Scientist: What surface does the binder cover on its target, the bacterial ribonuclease VapC? Here are the sequences.

Target: MSHLLHVSFLLACGWSSHPKHTAARAWLERQAAFATSPLSEVGFVRVSMTPGYRASFSDSQAALADITSRKQARWLPADLHAAQLPVLANHAHVTDAYLVELARAHGLKLATLDDKLCNMNWAAGIAENPL

Starting binder: SNKYGLDFLEEGNKEFAKKMLKVLEKIRKIAKNSKLKLKDAIDLLEDVVDSAGFIGFEDIEYSSKRFLEKHGVKESDIDEIIKELEKAYDKIYQ

Structure prediction before any mutation:
Amino acid sequence: MSHLLHVSFLLACGWSSHPKHTAARAWLERQAAFATSPLSEVGFVRVSMTPGYRASFSDSQAALADITSRKQARWLPADLHAAQLPVLANHAHVTDAYLVELARAHGLKLATLDDKLCNMNWAAGIAENPL
Amino acid sequence: SNKYGLDFLEEGNKEFAKKMLKVLEKIRKIAKNSKLKLKDAIDLLEDVVDSAGFIGFEDIEYSSKRFLEKHGVKESDIDEIIKELEKAYDKIYQ
């Protein structure tokens, strides 16, 4: 198992309307294992319901279940305390930094399509776009 | 509420709210010759505000472009609106 899936990557896997859908699903199918965690899954459902995707809660749950029910899927508990995060100046970084540090603590990369996240100094060596 | 009835602008910093209203007005000015309604412009900006910190702008850009195309906004205006949405995103994620 080499990757924890970021919210942006889950969205690409979950929705056929996403321009990276085919590539993200093909990558996912090639993995022997991959992880999801409470924050990445909660983020998936929340963002799926925004105006950008306009999914119902139940459709969002079904799309998430399609990913998490796969034999390669692994549950990664959120076993990192927020008090263990490095000092962050921007509240908008906190969830992303948590996922980065959770992945780091478990010897994983964070698979994401978010270029701005990948370019953060606190994400270096962990957050990457695998596509 | 503000003059557009945007709840998210009343819950936050007034300086942030002023910046977001300026973005909204720029979007409306760019698309004034299209059928893009005020509600549609609000939805685009609300998506940025609700999603920054959870997903990258790349996702918002894709969904916003599809939305604008569906509403008949011409390509050059779409590109300008996307630039304004990214400025709003960067203000949040900076």

Colleague: It covers a hydrophobic patch at the target's Val7, Leu11 and Val47, with Arg46 alongside. It also spans the loops around His18 and Gly52 and reaches His93 and Lys116. All structures and binding effects here come from calculation, not experiment. Each candidate is compared with the reference, the best design so far.

Scientist: What does S63G do to the starting binder?

Colleague: It is predicted to destabilize the complex. Ser63, in the binder's third helix, rests against target Gly52, and with glycine the model cannot place the binder reliably. Losing that small contact or loosening the helix might be responsible.

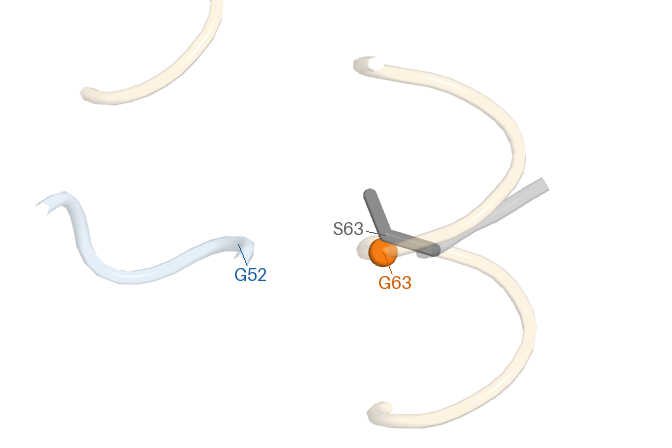
S63G beside target Gly52, with the old side chain gray, the new one orange and target residues blue. These views use one predicted model apiece and draw its polar contacts as dashes; the description keeps to bonds found in a majority of the models.

Scientist: What about I55Y?

Colleague: Predicted binding is weaker. Ile55, in the loop between the binder's second and third helices, nestles against target Val7, Ser8, Leu11 and Val47. Tyrosine leaves the binding position uncertain, perhaps because its ring fits that patch poorly.

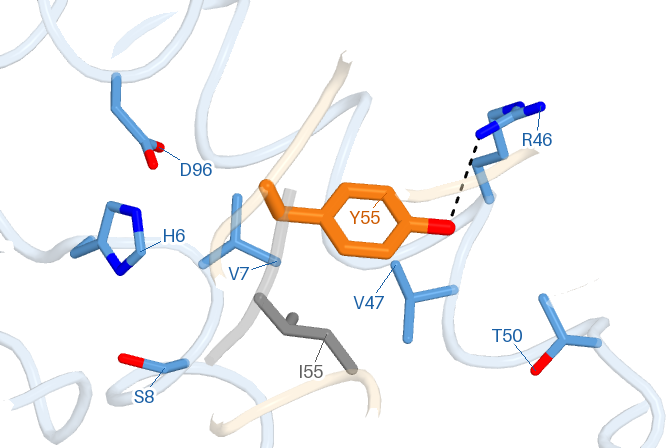
I55Y among target Val7, Ser8, Arg46 and Val47.

Scientist: And F54D, next door?

Colleague: Predicted binding is essentially unchanged, so the reference stays. The binder's Phe54 lies against target Arg46, and aspartate forms a salt bridge there instead. The two interactions may be worth about the same.

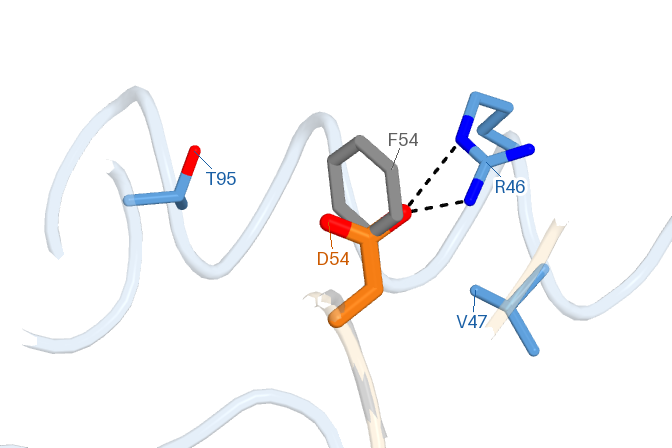
F54D with target Arg46, Val47 and Thr95.

Scientist: Suppose we combine D43I, D47M, G56H and D59V.

Colleague: That candidate is less likely to bind, by the model. In the reference, binder Asp43 pairs with target Arg54, Asp47 hydrogen-bonds to target Thr50 and Gly52, Gly56's backbone to target Asp114, and Asp59 to target His18 and Tyr53. No dependable arrangement emerges afterward, and no single edit can be blamed.

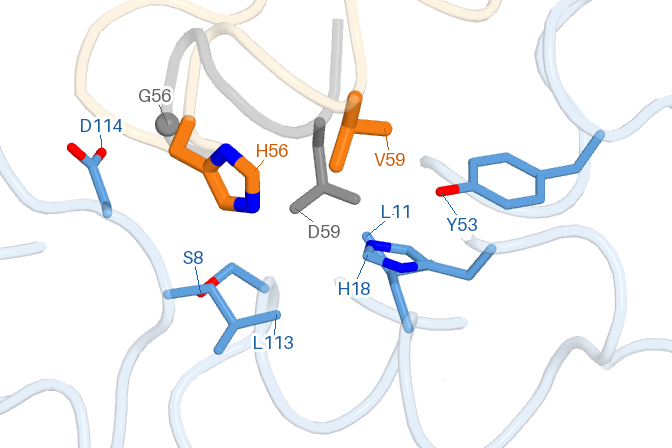
D59V and G56H near target His18, Tyr53 and Asp114.

Scientist: How about S51E, G56D, F67K and Y93K?

Colleague: They are predicted to destabilize the complex severely, leaving its geometry unresolved. Binder Ser51 and Phe67 only graze the target, but Tyr93, in the fourth helix, lies against target Ala92, His93, Lys116 and Met120 and hydrogen-bonds to Asp96. Losing that ring could be costly, as could placing aspartate near target Asp114.

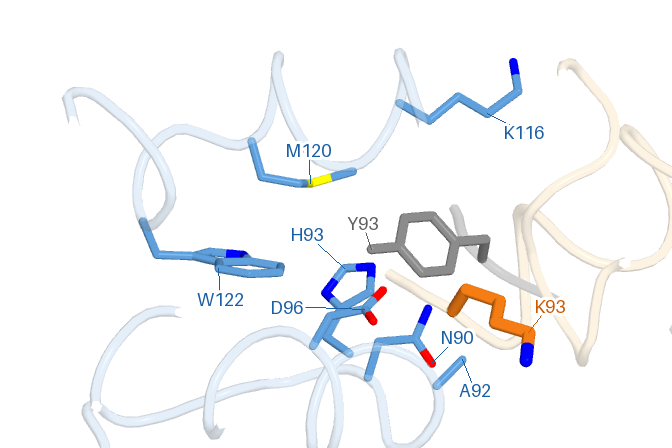
Y93K laid onto the earlier design's pose, near target His93, Asp96, Lys116 and Met120.

Scientist: What happens with D47N, D50Q, D59I and E86Q?

Colleague: The candidate is predicted to bind more weakly, with no clear placement. Besides altering the hydrogen-bonding aspartates at binder positions 47 and 59, it neutralizes Asp50, whose backbone bonds to target Arg46, and Glu86, which pairs with target Lys116. Their separate effects are unknown.

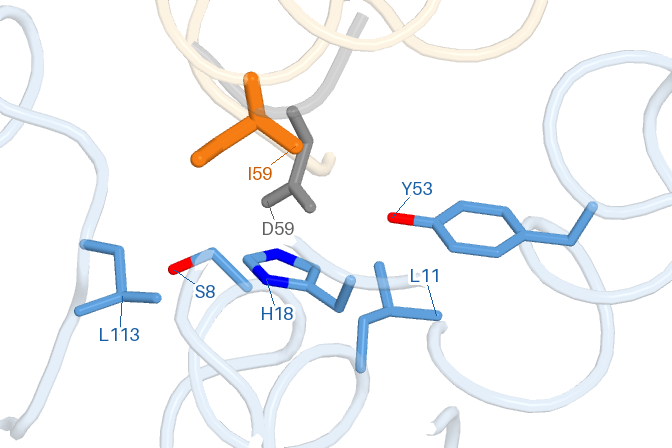
D59I near target Leu11, His18 and Tyr53.

Scientist: And D47S, F54E, D59S and S63G together?

Colleague: Predicted binding is stronger, and this becomes the reference. Binder Glu54 replaces ring packing with a salt bridge to target Arg46. Ser59 makes a backbone hydrogen bond with target Tyr53, Ser47 gives up the aspartate's bonds, and Gly63 only skims the target. Binder Tyr62 gains hydrogen bonds to target Ser17 and His18. Credit belongs to the set, which includes S63G although that edit was unfavorable alone.

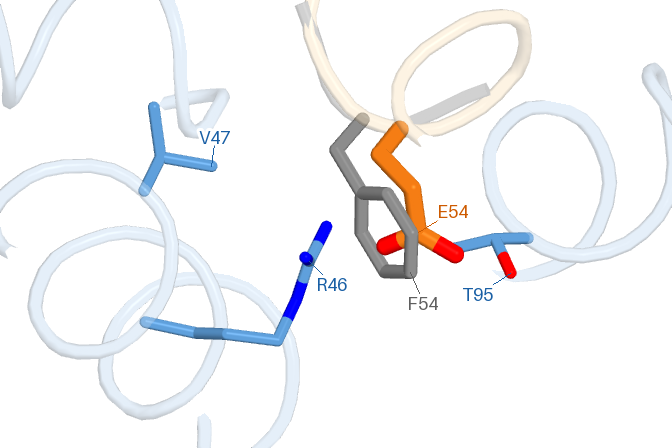
F54E with target Arg46, Val47 and Thr95.

Scientist: What does I27L do?

Colleague: It is predicted to stabilize the complex greatly, and is carried forward. Position 27, in the binder's first helix, has no lasting target contact with either side chain. Binder Ser47 now settles against target Thr50 and Pro51, while Tyr62 loses a bond to target Ser17's backbone. Leucine may improve the binder's own packing, but the contacts don't explain so large a gain.

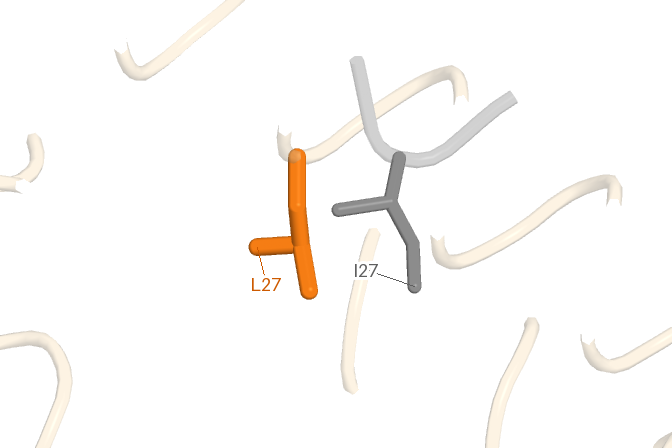
I27L, with no target residue close enough to be drawn.

Scientist: What about F67V?

Colleague: By the model, it is less likely to bind. Both side chains touch target Pro51 from the binder's third helix, but with valine, binder Ser47 leaves target Thr50 and Pro51, and Arg66 loses its bond to target Tyr53's backbone. Phenylalanine may support the neighboring contacts better.

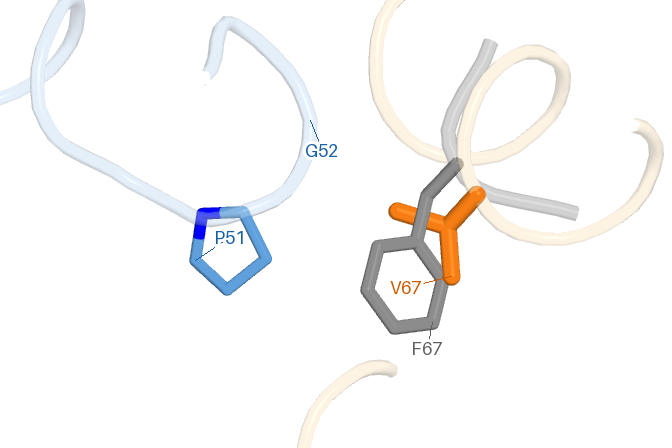
F67V beside target Pro51 and Gly52.

Scientist: And Q94E, at the binder's C-terminus?

Colleague: Predicted binding weakens. Glutamine brushes target Lys116 and Met120, whereas glutamate makes no lasting contact, despite the lysine's opposite charge. Contacts elsewhere are both gained and lost, leaving the cause unclear.

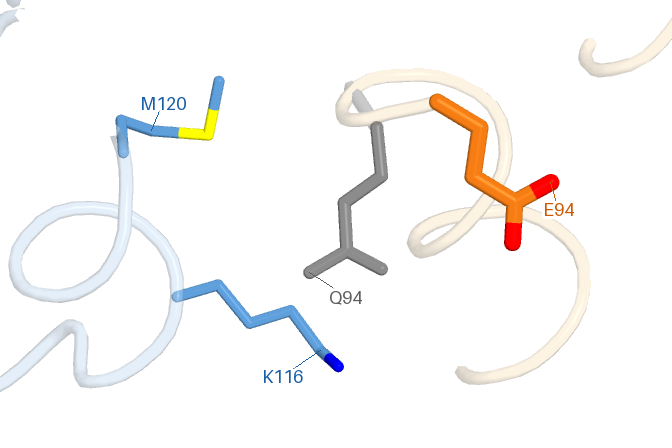
Q94E near target Lys116 and Met120.

Scientist: How does D90A fare?

Colleague: It is predicted to bind more weakly. Asp90, in the binder's fourth helix, forms a salt bridge with target Lys116, which alanine hardly reaches. Binder Glu86 loses its bridge to that lysine too, suggesting that the aspartate helps organize this charged patch.

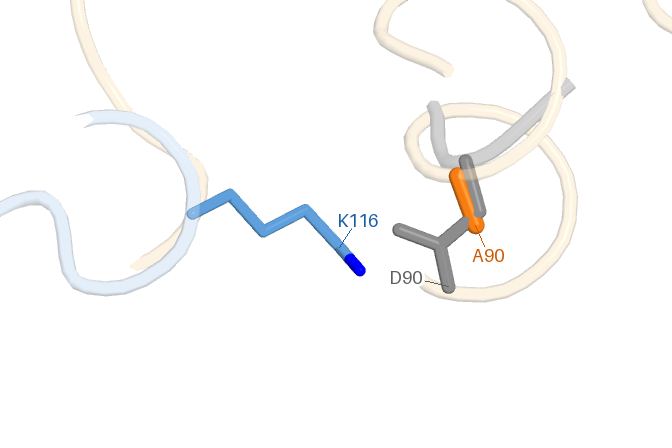
D90A beside target Lys116.

Scientist: Take L6F, I55E, S59D and D90N together.

Colleague: Predicted binding is far weaker, and the binder finds no convincing position. Its Leu6 had no regular target contact, and Ser59 had a backbone bond with target Tyr53. The other edits put a charge where Ile55 met target Val7 and Val47, and remove the charge paired with target Lys116. Both are plausible causes, though neither is isolated.

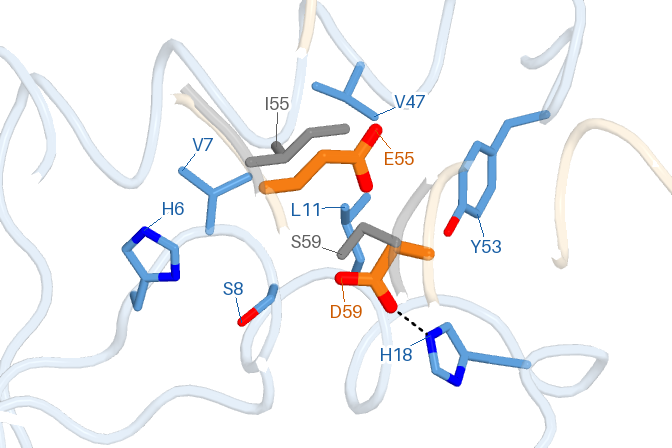
I55E and S59D near target Val7, His18, Val47 and Tyr53.

Scientist: What about S51T?

Colleague: This candidate is predicted to bind more tightly and becomes the reference. Serine, in the binder's second helix, only skims target Arg46 and Val47. Threonine packs against Val47, probably through its added methyl group. Binder Lys70 also comes to rest on target Arg54, while Glu86 loses its bridge to target Lys116.

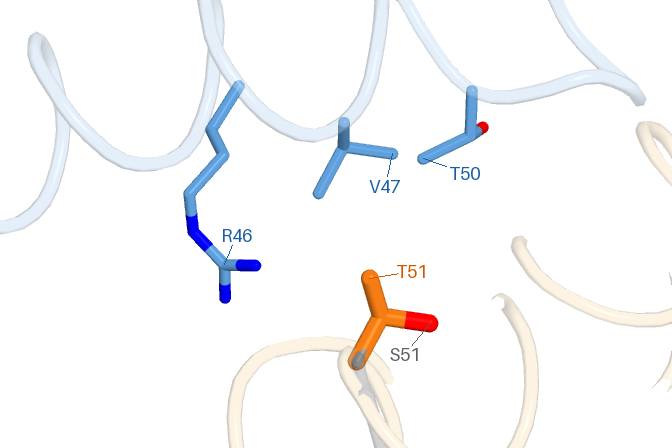
S51T beside target Arg46, Val47 and Thr50.

Scientist: And T51Q, Y62G, G63I and R66L?

Colleague: That set is much less likely to bind, by the model, and has no trustworthy placement. It replaces the binder's threonine against target Val47, removes Tyr62's ring from target Ser17, His18, Pro19 and Tyr53, and removes Arg66's means of bonding to target Ser17 and Gly52. It also adds bulk at binder position 63. Any of these could contribute.

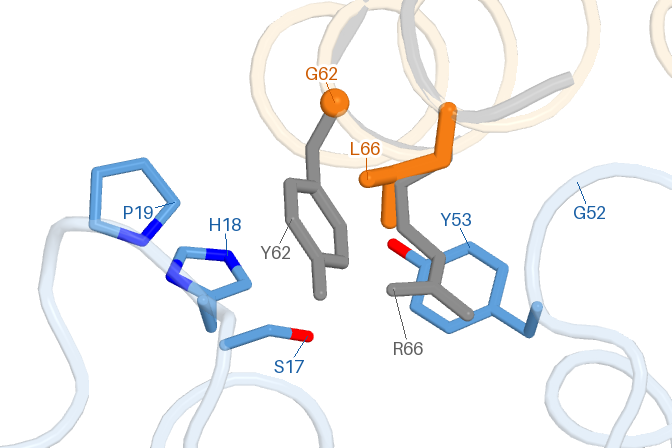
Y62G and R66L laid onto the earlier design's pose, near target Ser17, His18, Pro19, Gly52 and Tyr53.

Scientist: What comes of D43F, E54Q, G63Q and F67M?

Colleague: They are predicted to destabilize the complex sharply. Binder Phe43 and Gln63 turn glancing contacts into packing on target Pro51 and Gly52, respectively. However, Gln54 cannot keep the salt bridge to target Arg46, and binder Met67 and Ser47 both come away from Pro51. The losses seem to outweigh the new packing.

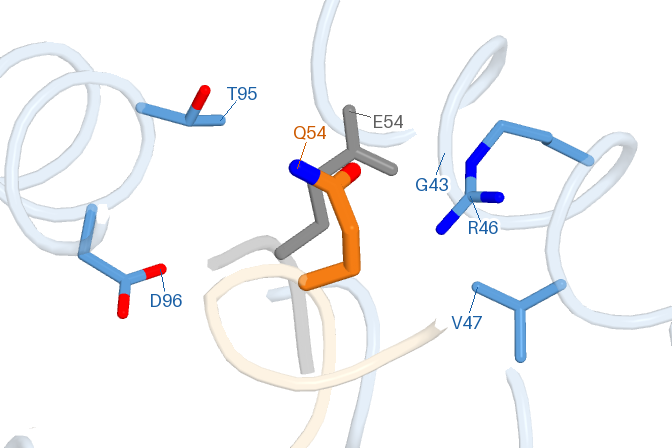
E54Q near target Arg46, Val47 and Thr95.

Scientist: How about I55L?

Colleague: It is predicted to bind more weakly. Leucine meets target Val7 and Val47 just as isoleucine does, and binder Gly56 and Glu86 even regain bonds to the target. The contacts don't explain the decline, though isoleucine's branching may suit the site better.

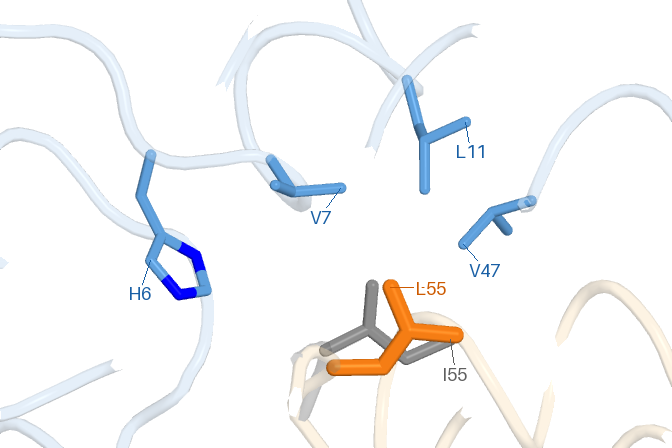
I55L among target His6, Val7, Leu11 and Val47.

Scientist: And F67Y?

Colleague: Predicted binding is much weaker. The ring still lies on target Pro51, but binder Ser47 loses target Thr50, and binder Thr51 loses target Val47. The added hydroxyl may disturb how the second helix sits, though the size of the drop is hard to explain.

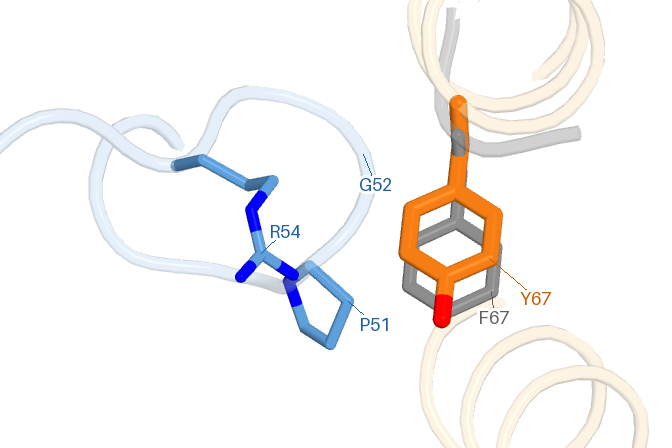
F67Y near target Pro51, Gly52 and Arg54.

Scientist: What does E54R do?

Colleague: It is predicted to destabilize the complex. The salt bridge with target Arg46 gives way to neighboring positive charges, which probably repel, and binder Thr51 slips off target Val47.

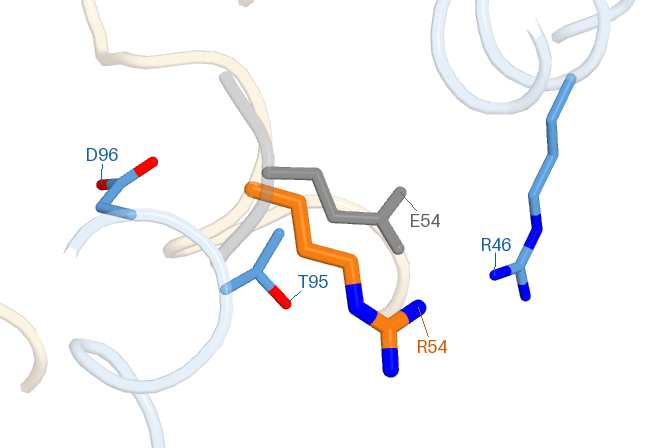
E54R near target Arg46, Thr95 and Asp96.

Scientist: Which design is best overall?

Colleague: The one carrying I27L, D47S, S51T, F54E, D59S and S63G. It is predicted to bind far more tightly than the starting binder, with a confidently modelled interface.

Final binder: SNKYGLDFLEEGNKEFAKKMLKVLEKLRKIAKNSKLKLKDAIDLLESVVDTAGEIGFESIEYGSKRFLEKHGVKESDIDEIIKELEKAYDKIYQ

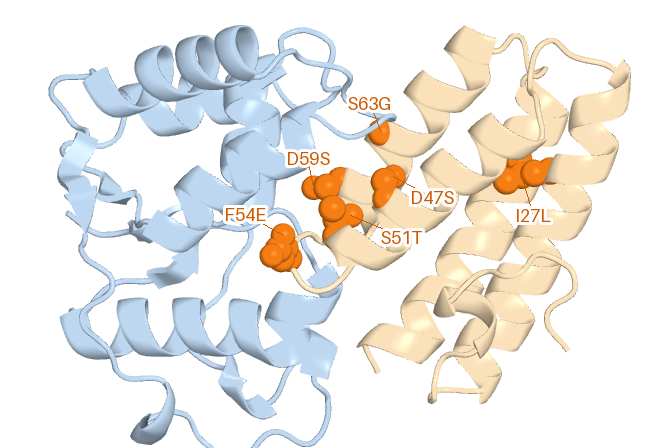
The whole final complex, with the target pale blue, the binder pale orange and side chains that differ from the start as orange spheres.

Scientist: So what does this target want from a binder?

Colleague: The predictions favor isoleucine at binder position 55 and threonine at 51 on the target's valine patch, phenylalanine at 67 on target Pro51, and leucine at 27, away from the interface. They favor aspartate at binder position 90, facing target Lys116. Glutamate at 54, facing target Arg46, succeeds alongside small residues at 47, 59 and 63, although aspartate at 54 alone makes no difference. Binder Tyr62, Arg66 and Tyr93 also carry the modelled interface, but are only ever changed in groups.

The predictions argue against a positive charge facing target Arg46, removing the acid facing target Lys116, or glutamate at binder position 94. At binder positions 55 and 67, they disfavor even close chemical relatives of isoleucine and phenylalanine.